# Refining a minibinder against an AttH domain protein

The starting design is a 71-residue minibinder aimed at an AttH domain-containing protein from Comamonadaceae.

Target sequence: MTPRRHAIQTAAFLLAGLSPWAPALAATEGAFYPPAKPRRLVFPRDYGAHPEYRTEWWYLTGWLGQGPSAIGFQLTFFRSRTQHAMDNPSRLAPQQLLFAHAALAVAKQDVFLHANRAGRLSGTSLRAETADTNVQFEDWHLRRVQRAAAEVYEGRFAGEGFSMSFQASTQRPVILRGQDGLSQKGPQADQASYYYSRAPLRLNARVQLGQQTQVLEGQAWLDHEWSSQLLMPGAVGWDWLGINLLDGGTLMAFQIRNNKSEPLHAHVDARDRDGLPAKGWHGLRWQPRGSWRSKSLIEYPIPMDLVVGGQRFSLVPLMLAQEVDARASTGGFYWEGAVSLMQGERLLGHGYLELTGYGAPLRL

Starting design: MKKKKYIVKIEFEYDGEEYMFLFEGYALNPEEAIEYFLEEIEDLSEIPEFRLLFLFTPEEIKEKLKIIEKD

Folding the sequences together gives this model.
Amino acid sequence: MTPRRHAIQTAAFLLAGLSPWAPALAATEGAFYPPAKPRRLVFPRDYGAHPEYRTEWWYLTGWLGQGPSAIGFQLTFFRSRTQHAMDNPSRLAPQQLLFAHAALAVAKQDVFLHANRAGRLSGTSLRAETADTNVQFEDWHLRRVQRAAAEVYEGRFAGEGFSMSFQASTQRPVILRGQDGLSQKGPQADQASYYYSRAPLRLNARVQLGQQTQVLEGQAWLDHEWSSQLLMPGAVGWDWLGINLLDGGTLMAFQIRNNKSEPLHAHVDARDRDGLPAKGWHGLRWQPRGSWRSKSLIEYPIPMDLVVGGQRFSLVPLMLAQEVDARASTGGFYWEGAVSLMQGERLLGHGYLELTGYGAPLRL
Amino acid sequence: MKKKKYIVKIEFEYDGEEYMFLFEGYALNPEEAIEYFLEEIEDLSEIPEFRLLFLFTPEEIKEKLKIIEKD
Repeated sequence: MTPRRHAIQTAAFLLAGLSPWAPALAATEGAFYPPAKPRRLVFPRDYGAHPEYRTEWWYLTGWLGQGPSAIGFQLTFFRSRTQHAMDNPSRLAPQQLLFAHAALAVAKQDVFLHANRAGRLSGTSLRAETADTNVQFEDWHLRRVQRAAAEVYEGRFAGEGFSMSFQASTQRPVILRGQDGLSQKGPQADQASYYYSRAPLRLNARVQLGQQTQVLEGQAWLDHEWSSQLLMPGAVGWDWLGINLLDGGTLMAFQIRNNKSEPLHAHVDARDRDGLPAKGWHGLRWQPRGSWRSKSLIEYPIPMDLVVGGQRFSLVPLMLAQEVDARASTGGFYWEGAVSLMQGERLLGHGYLELTGYGAPLRL
Repeated sequence: MKKKKYIVKIEFEYDGEEYMFLFEGYALNPEEAIEYFLEEIEDLSEIPEFRLLFLFTPEEIKEKLKIIEKD
């Protein structure tokens, strides 16, 4: 009997990682996990789960309300396919794990709340349906429904002292990332994922904090991504940004860094209000202007600016303390927080910034 | 005896983070469901999220479990 696969399995915004065991398992696992290859995505089928692939996630973020009372949130479901022993006597379900993470940033109270869940897919209480987006971990869920002319994502999550339910709607077409939904993540052809976004989404939410309930409106962003390939060699982390622009467009950008903080791979995908490519963000560069030290003593490049040609834009956090402790999963801490995109005093949009690999390289 | 469906879950806080782990499956009785849960987490021990459960002894896990029988 061979030892079970070592567990750099999944994380938010997962990119394929390297471990001492990955090359040997990649050779055997090529028959078990299909590579991502060019193909046409077909909806509604591809809104659903792809259980044959190694990793998959639905990542939803939102900005609720205005000014100092604004609330940021994140809800992520991760599905992982494993090869652990089928002879485990407790196993009456498929080799599918489901993880969920939710976070709520409440700037007015300077409070960052979050909760984590993990289990095995069962098809009832823990499920990820294949026909459409319908992912559930007990009372947490994210599902897509068609309502007249609009598509609506309904979701709910809860933790100690907080809960939220929301509806996020759109009449906008799917944003296919990369080449028609195949997003290249490294130099090898199989270092790719299937990736689409839904943004902007019009958001209505009911937020409960302790005994108080608020009904708020805002904007949301959904990413759905699945793949079987691990992170490219030499990568230690990434920086990722997703912004809903006030003009109706969207800005997504990321870079993957090595151990010298140099980009190994970088990408910008900006769209106008019609979902067509927008050229105003070509050549975008990430430019830290300082650092912020977390309570975990990790230095993050906050404030972070974006530079496009001769123009400078600032990413202003809703609150500074939006660090996540992922030591139990990805092997480190990362910063994932609600931000505003500013040019001087002019607000251009809201969204989320993710900064990984600044404390220690991620275990992926 | 006929197997019944059980939900076996454990909830705790560790280092400021909230965690829930959940198993849903068939067993003859609650004691067997607990044994299956303990086997499941040991079988998945190489996955970092499940290693947190080894902060507890098996006796401590049993004290923290909530078991729900379903029809």

The binder's second strand pairs with a target strand, making backbone hydrogen bonds to target N116 and A118. Near one end, binder E24 hydrogen-bonds to a target loop at S122, T124 and S125. Near the other, binder D15 lies beside target D325 and R327. Two binder helices cover target L97, F99 and the loop around A328.

All structures here are models, and all effects on binding are computed estimates, untested by experiment. Each round alters the parent sequence, the best design so far.

## Round 1: P48W

Swapping in P48W gives a far poorer predicted binder. The proline, in the binder's second helix, rests against target S329. The variant cannot be placed reliably, perhaps because tryptophan is too bulky here.

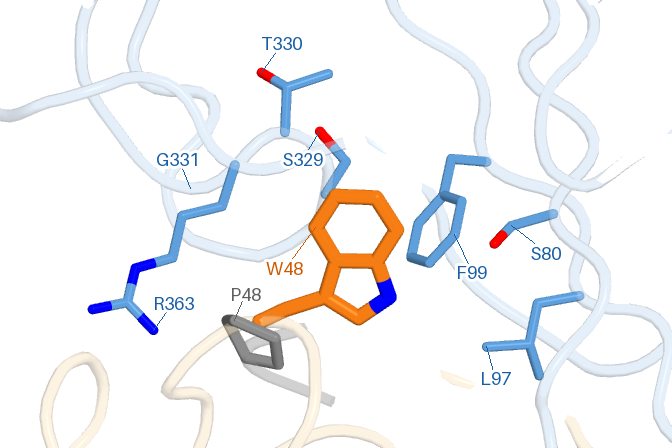
P48W near target F99 and S329, with the old side chain gray, the new one orange and target residues blue. These views use one predicted model apiece and draw its polar contacts as dashes; the text follows the consensus of the predictions, so the two can differ.

## Round 2: K5L

K5L is predicted to be very harmful. This first-strand lysine only grazes target T124, so its contacts hardly explain why the modeled binding mode becomes uncertain. Leucine may suit this polar spot poorly.

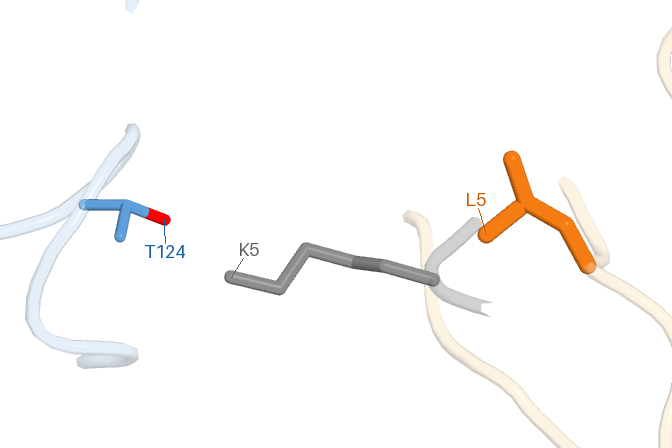
K5L beside target T124, with the variant laid onto the earlier design's pose.

## Round 3: K5S, I7L, F50L

Together, K5S, I7L and F50L are inferior by the score. Binder K5 and I7 only skim the target loop, whereas F50, in the second helix, lies against target L97, F99 and A118. Leucine might fill that hydrophobic patch less well, but the placement is unreliable and no swap is isolated.

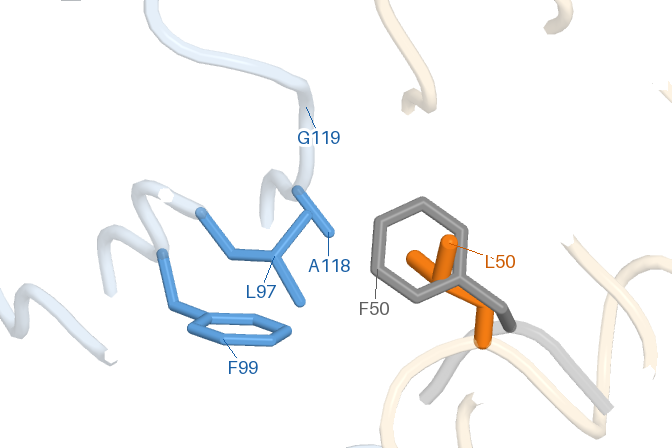
F50L among target L97, F99 and A118.

## Round 4: E17Q

E17Q makes a better predicted binder and enters the parent sequence. This second-strand residue keeps its hydrogen bonds to target H114 and N116 and adds one to the backbone of target D325. The likely reason is that glutamine's amide can donate a hydrogen bond, as glutamate cannot, and brings no negative charge near the aspartate.

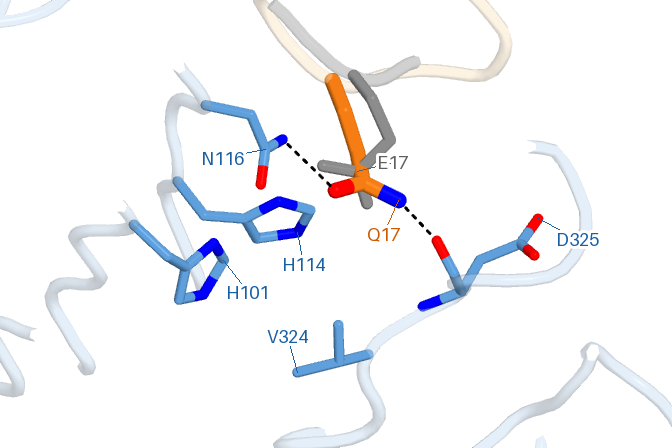
E17Q with target H114, N116 and D325.

## Round 5: L44V

L44V is predicted to be harmful. In the first helix, leucine reaches target L97, while the shorter valine meets target P94 instead. Binder E40 also loses its salt bridge to target R120, and binder E18 ends up near the like-charged target E160. Leucine's reach seems to help seat the helix.

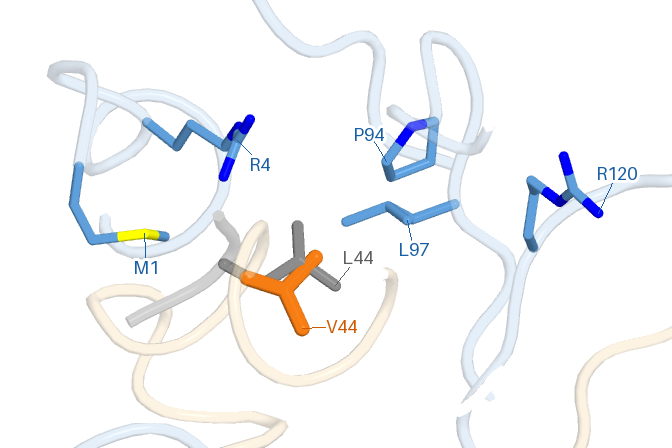
L44V near target P94, L97 and R120.

## Round 6: Y19Q

With Y19Q, the design is far inferior by the score. The second-strand tyrosine leans on target N116, and without it the model finds no dependable arrangement. Its flat ring may support the strand pairing better than flexible glutamine.

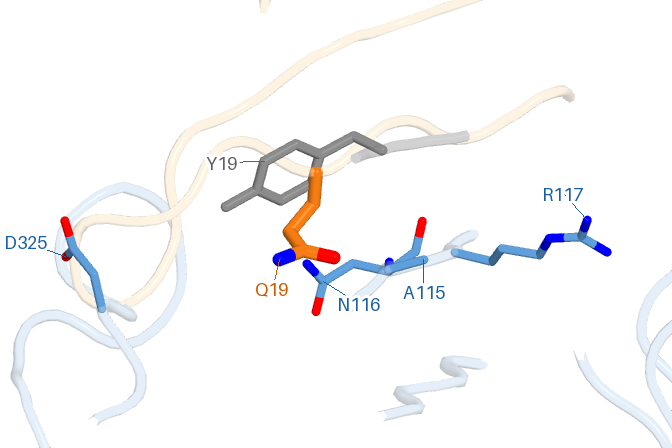
Y19Q near target N116 and D325, with the variant laid onto the earlier design's pose.

## Round 7: L52V

L52V yields a much poorer predicted binder. This second-helix leucine touches target A328, and the variant's position is uncertain. Valine is shorter and less comfortable in helices, either of which could matter.

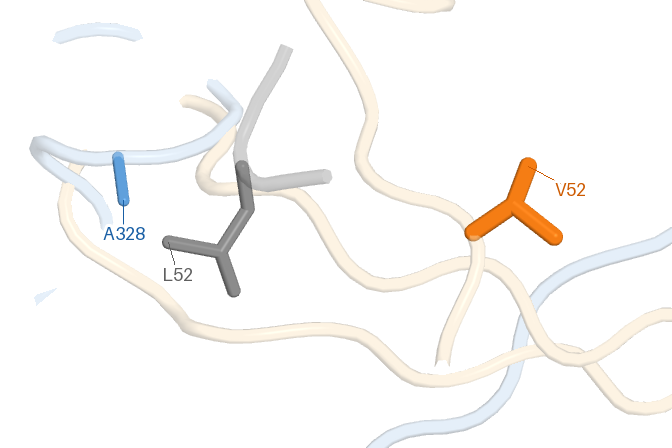
L52V beside target A328, with the variant laid onto the earlier design's pose.

## Round 8: K5R, D15N, E49F

The combination of K5R, D15N and E49F is predicted to be helpful and becomes the parent sequence. Binder R5 hydrogen-bonds to target T124, which lysine only brushed. In a binder loop, N15 gives up a salt bridge with target R327 but replaces a like-charge encounter with target D325 by a hydrogen bond. In the second helix, F49 retains contact with target F99 and S329 and extends to N116 and A118, plausibly suiting this partly hydrophobic surface better than glutamate.

Binder Q17 loses its hydrogen bond to target N116. The swaps arrive together, so none can claim the gain alone.

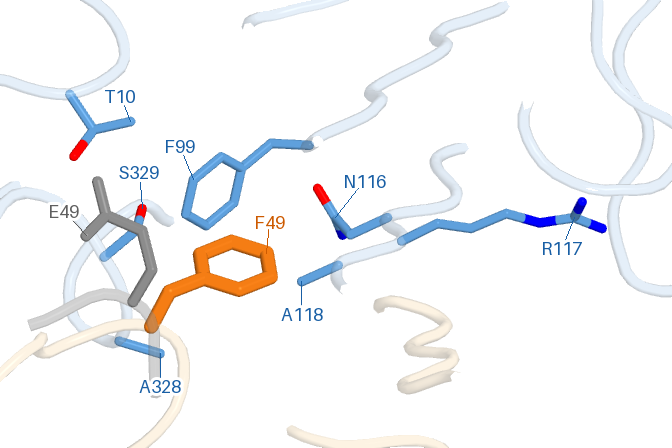
E49F among target F99, N116, A118 and S329.

## Round 9: Q17L, M20K, E32D

Q17L, M20K and E32D together are predicted to be very harmful, and the binder's placement turns doubtful. Leucine cannot make glutamine's hydrogen bond to the target D325 backbone. Lysine puts a positive charge where the second-strand methionine lay against target R117, also positive. Either could hurt, while binder E32 has no stable target contact to lose.

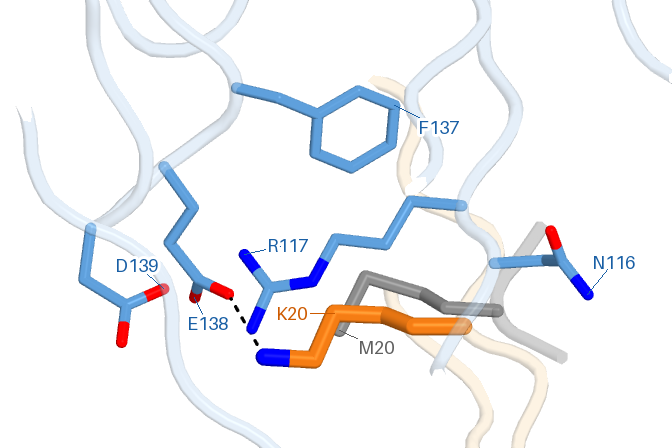
M20K near target R117 and E138.

## Round 10: M20G, E24L, E46K

A far poorer predicted binder results from M20G, E24L and E46K, and the pose shifts. Binder G20 keeps the backbone pairing but has no side chain to lay against target R117. Binder L24 still touches target S122 but forfeits glutamate's hydrogen bonds to that loop. Both losses are plausible causes; binder position 46 stays clear of the target.

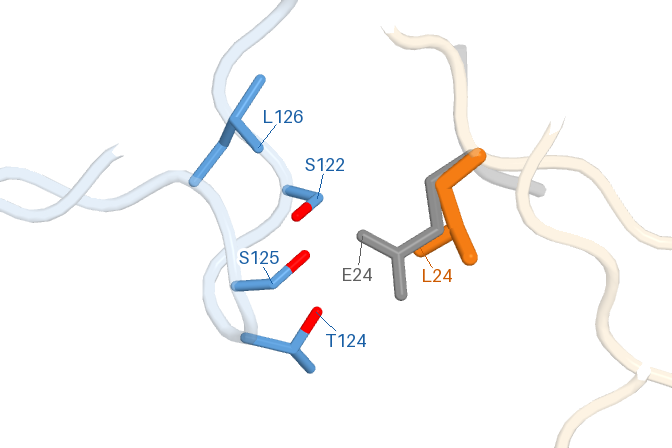
E24L beside target S122, T124 and S125.

## Round 11: K3P, R5L, F49Y

K3P, R5L and F49Y leave the design far inferior by the score. Binder L5 loses the hydrogen bond to target T124. As the binder shifts, its Y49 leaves target N116 and A118 for F13 and T330, keeping F99 and S329. Position 3 makes no lasting contact. The added hydroxyl may fit poorly, but leucine at position 5 was already unfavorable alone.

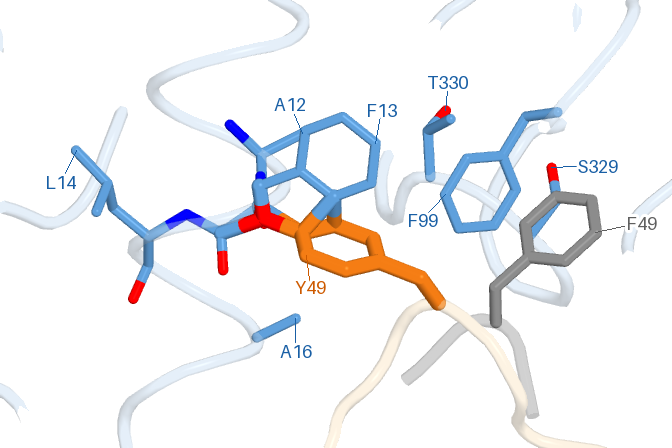
F49Y among target F13, F99, S329 and T330.

## Round 12: K9R, Q17N, E24D

Although each preserves charge, K9R, Q17N and E24D are jointly predicted to be very harmful. In the parent sequence, first-strand K9 forms a salt bridge with target E138, while Q17 and E24 supply hydrogen bonds. Asparagine and aspartate are each a carbon shorter and may fall short of their partners, though the model is too uncertain to show this.

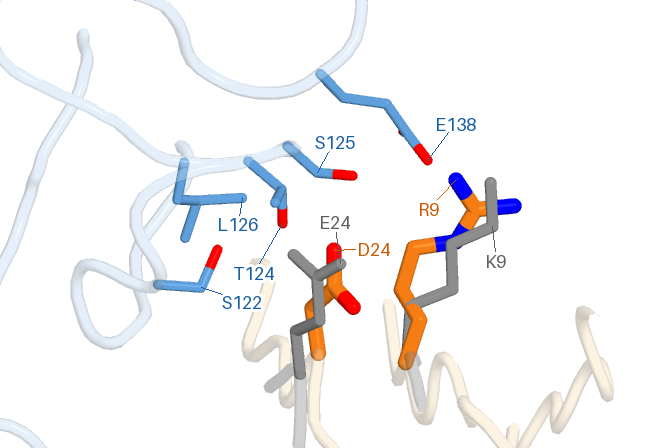
E24D and K9R near target S122, T124, S125 and E138, with the variant laid onto the earlier design's pose.

## Round 13: E24S, E32D, D43Q

Combining E24S, E32D and D43Q produces a much poorer predicted binder, with no trustworthy placement. In the first helix, E32 has no steady target partner and D43 only brushes target H84 and N88. Suspicion therefore falls on position 24, where serine probably cannot span the target loop as glutamate does.

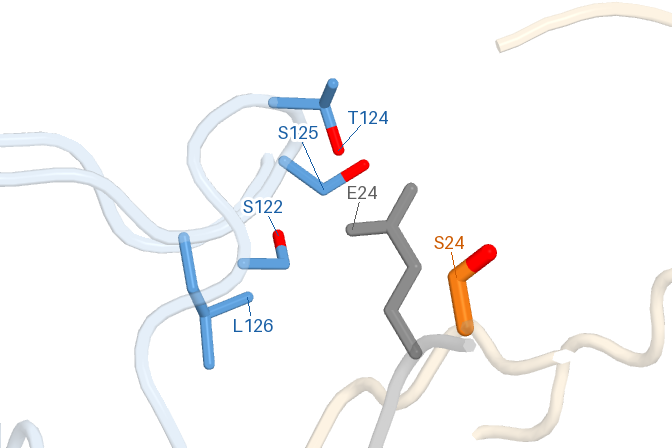
E24S near target S122, T124 and S125, with the variant laid onto the earlier design's pose.

## Round 14: K3Q, L22F, E40Q

K3Q, L22F and E40Q are predicted to be harmless but bring no clear gain, so the parent sequence stays. On the second strand, F22 keeps leucine's contacts with target A118, L126 and F137 and adds S125 and E138. Binder Q40 trades a salt bridge with target R120 for a hydrogen bond, and position 3 remains out of contact. The effects may be small or may cancel.

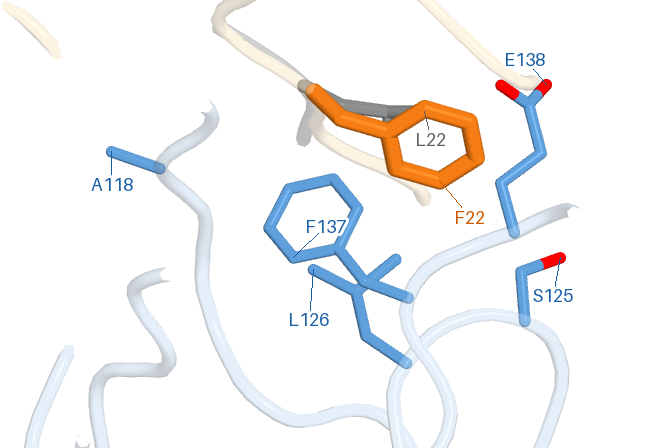
L22F among target S125, L126, F137 and E138.

## Round 15: R5Y, E18Q, A27F

R5Y, E18Q and A27F prove superior by the score and are carried forward. Binder Y5 preserves the hydrogen bond to target T124. Binder Q18 keeps glutamate's contacts and extends the backbone pairing to target H114; removing a negative charge beside target E160 may help. Binder F27 makes no steady target contact, and the individual contributions remain unresolved.

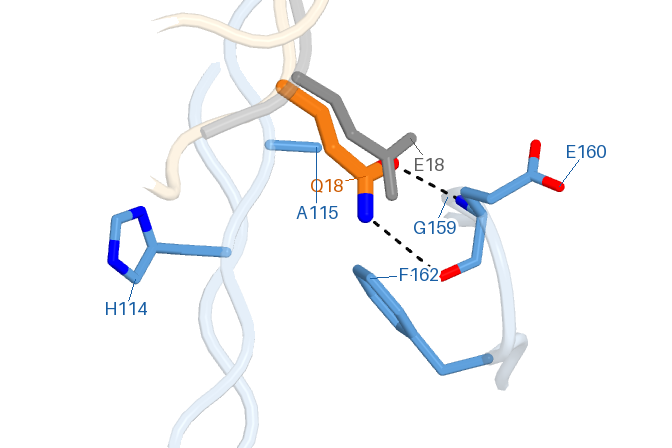
E18Q near target H114, A115 and E160.

## Round 16: Y36F, R51K, F54L

Y36F, R51K and F54L are predicted to be harmful. Binder position 36, in the first helix, only grazes target R120 with either ring, and positions 51 and 54 have no stable target partners. The contacts do not explain the decline.

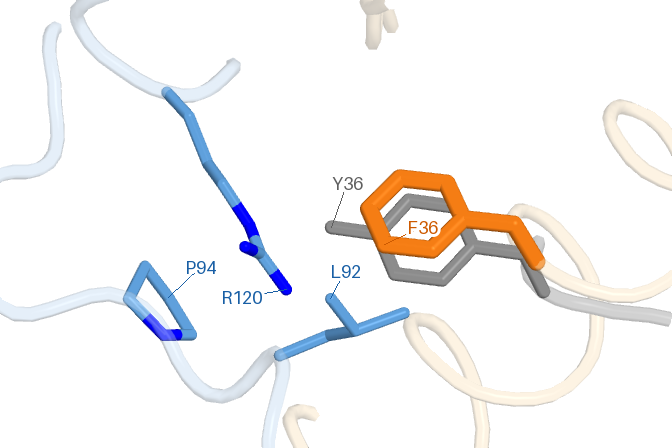
Y36F near target L92, P94 and R120.

## What this target wants

The best design comes from round 15 and carries K5Y, D15N, E17Q, E18Q, A27F and E49F relative to the start. It is a far better predicted binder, with a confidently modeled interface.

Final design: MKKKYYIVKIEFEYNGQQYMFLFEGYFLNPEEAIEYFLEEIEDLSEIPFFRLLFLFTPEEIKEKLKIIEKD

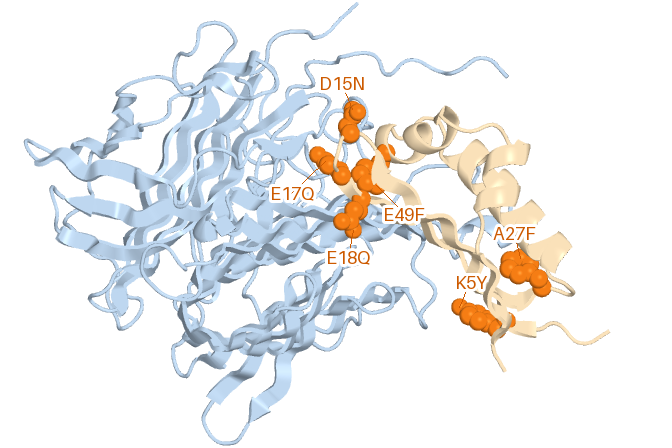
The final complex, with the target pale blue, the binder pale orange and side chains that differ from the start as orange spheres.

The predictions favor a binder strand whose positions 18, 20 and 22 pair with target H114, N116 and A118, supported by an aromatic Y19. Near the acidic target D325 and E160, they favor neutral amides at binder positions 15, 17 and 18, though only E17Q was tested alone.

The target's serine- and threonine-rich loop appears to want glutamate at binder position 24 and a long hydrogen-bonding side chain, such as arginine or tyrosine, at 5. Every replacement of E24 fared much worse, always alongside other swaps. Binder K9 and E40 supply salt bridges to target E138 and R120.

Hydrophobic side chains complete the modeled interface: binder L44, F49, F50 and L52 against target L97, F99 and A328, and leucine or possibly phenylalanine at 22 against target L126 and F137. The predictions argue against valine at 44 or 52, tryptophan at 48, glutamine at 19 and leucine at 5.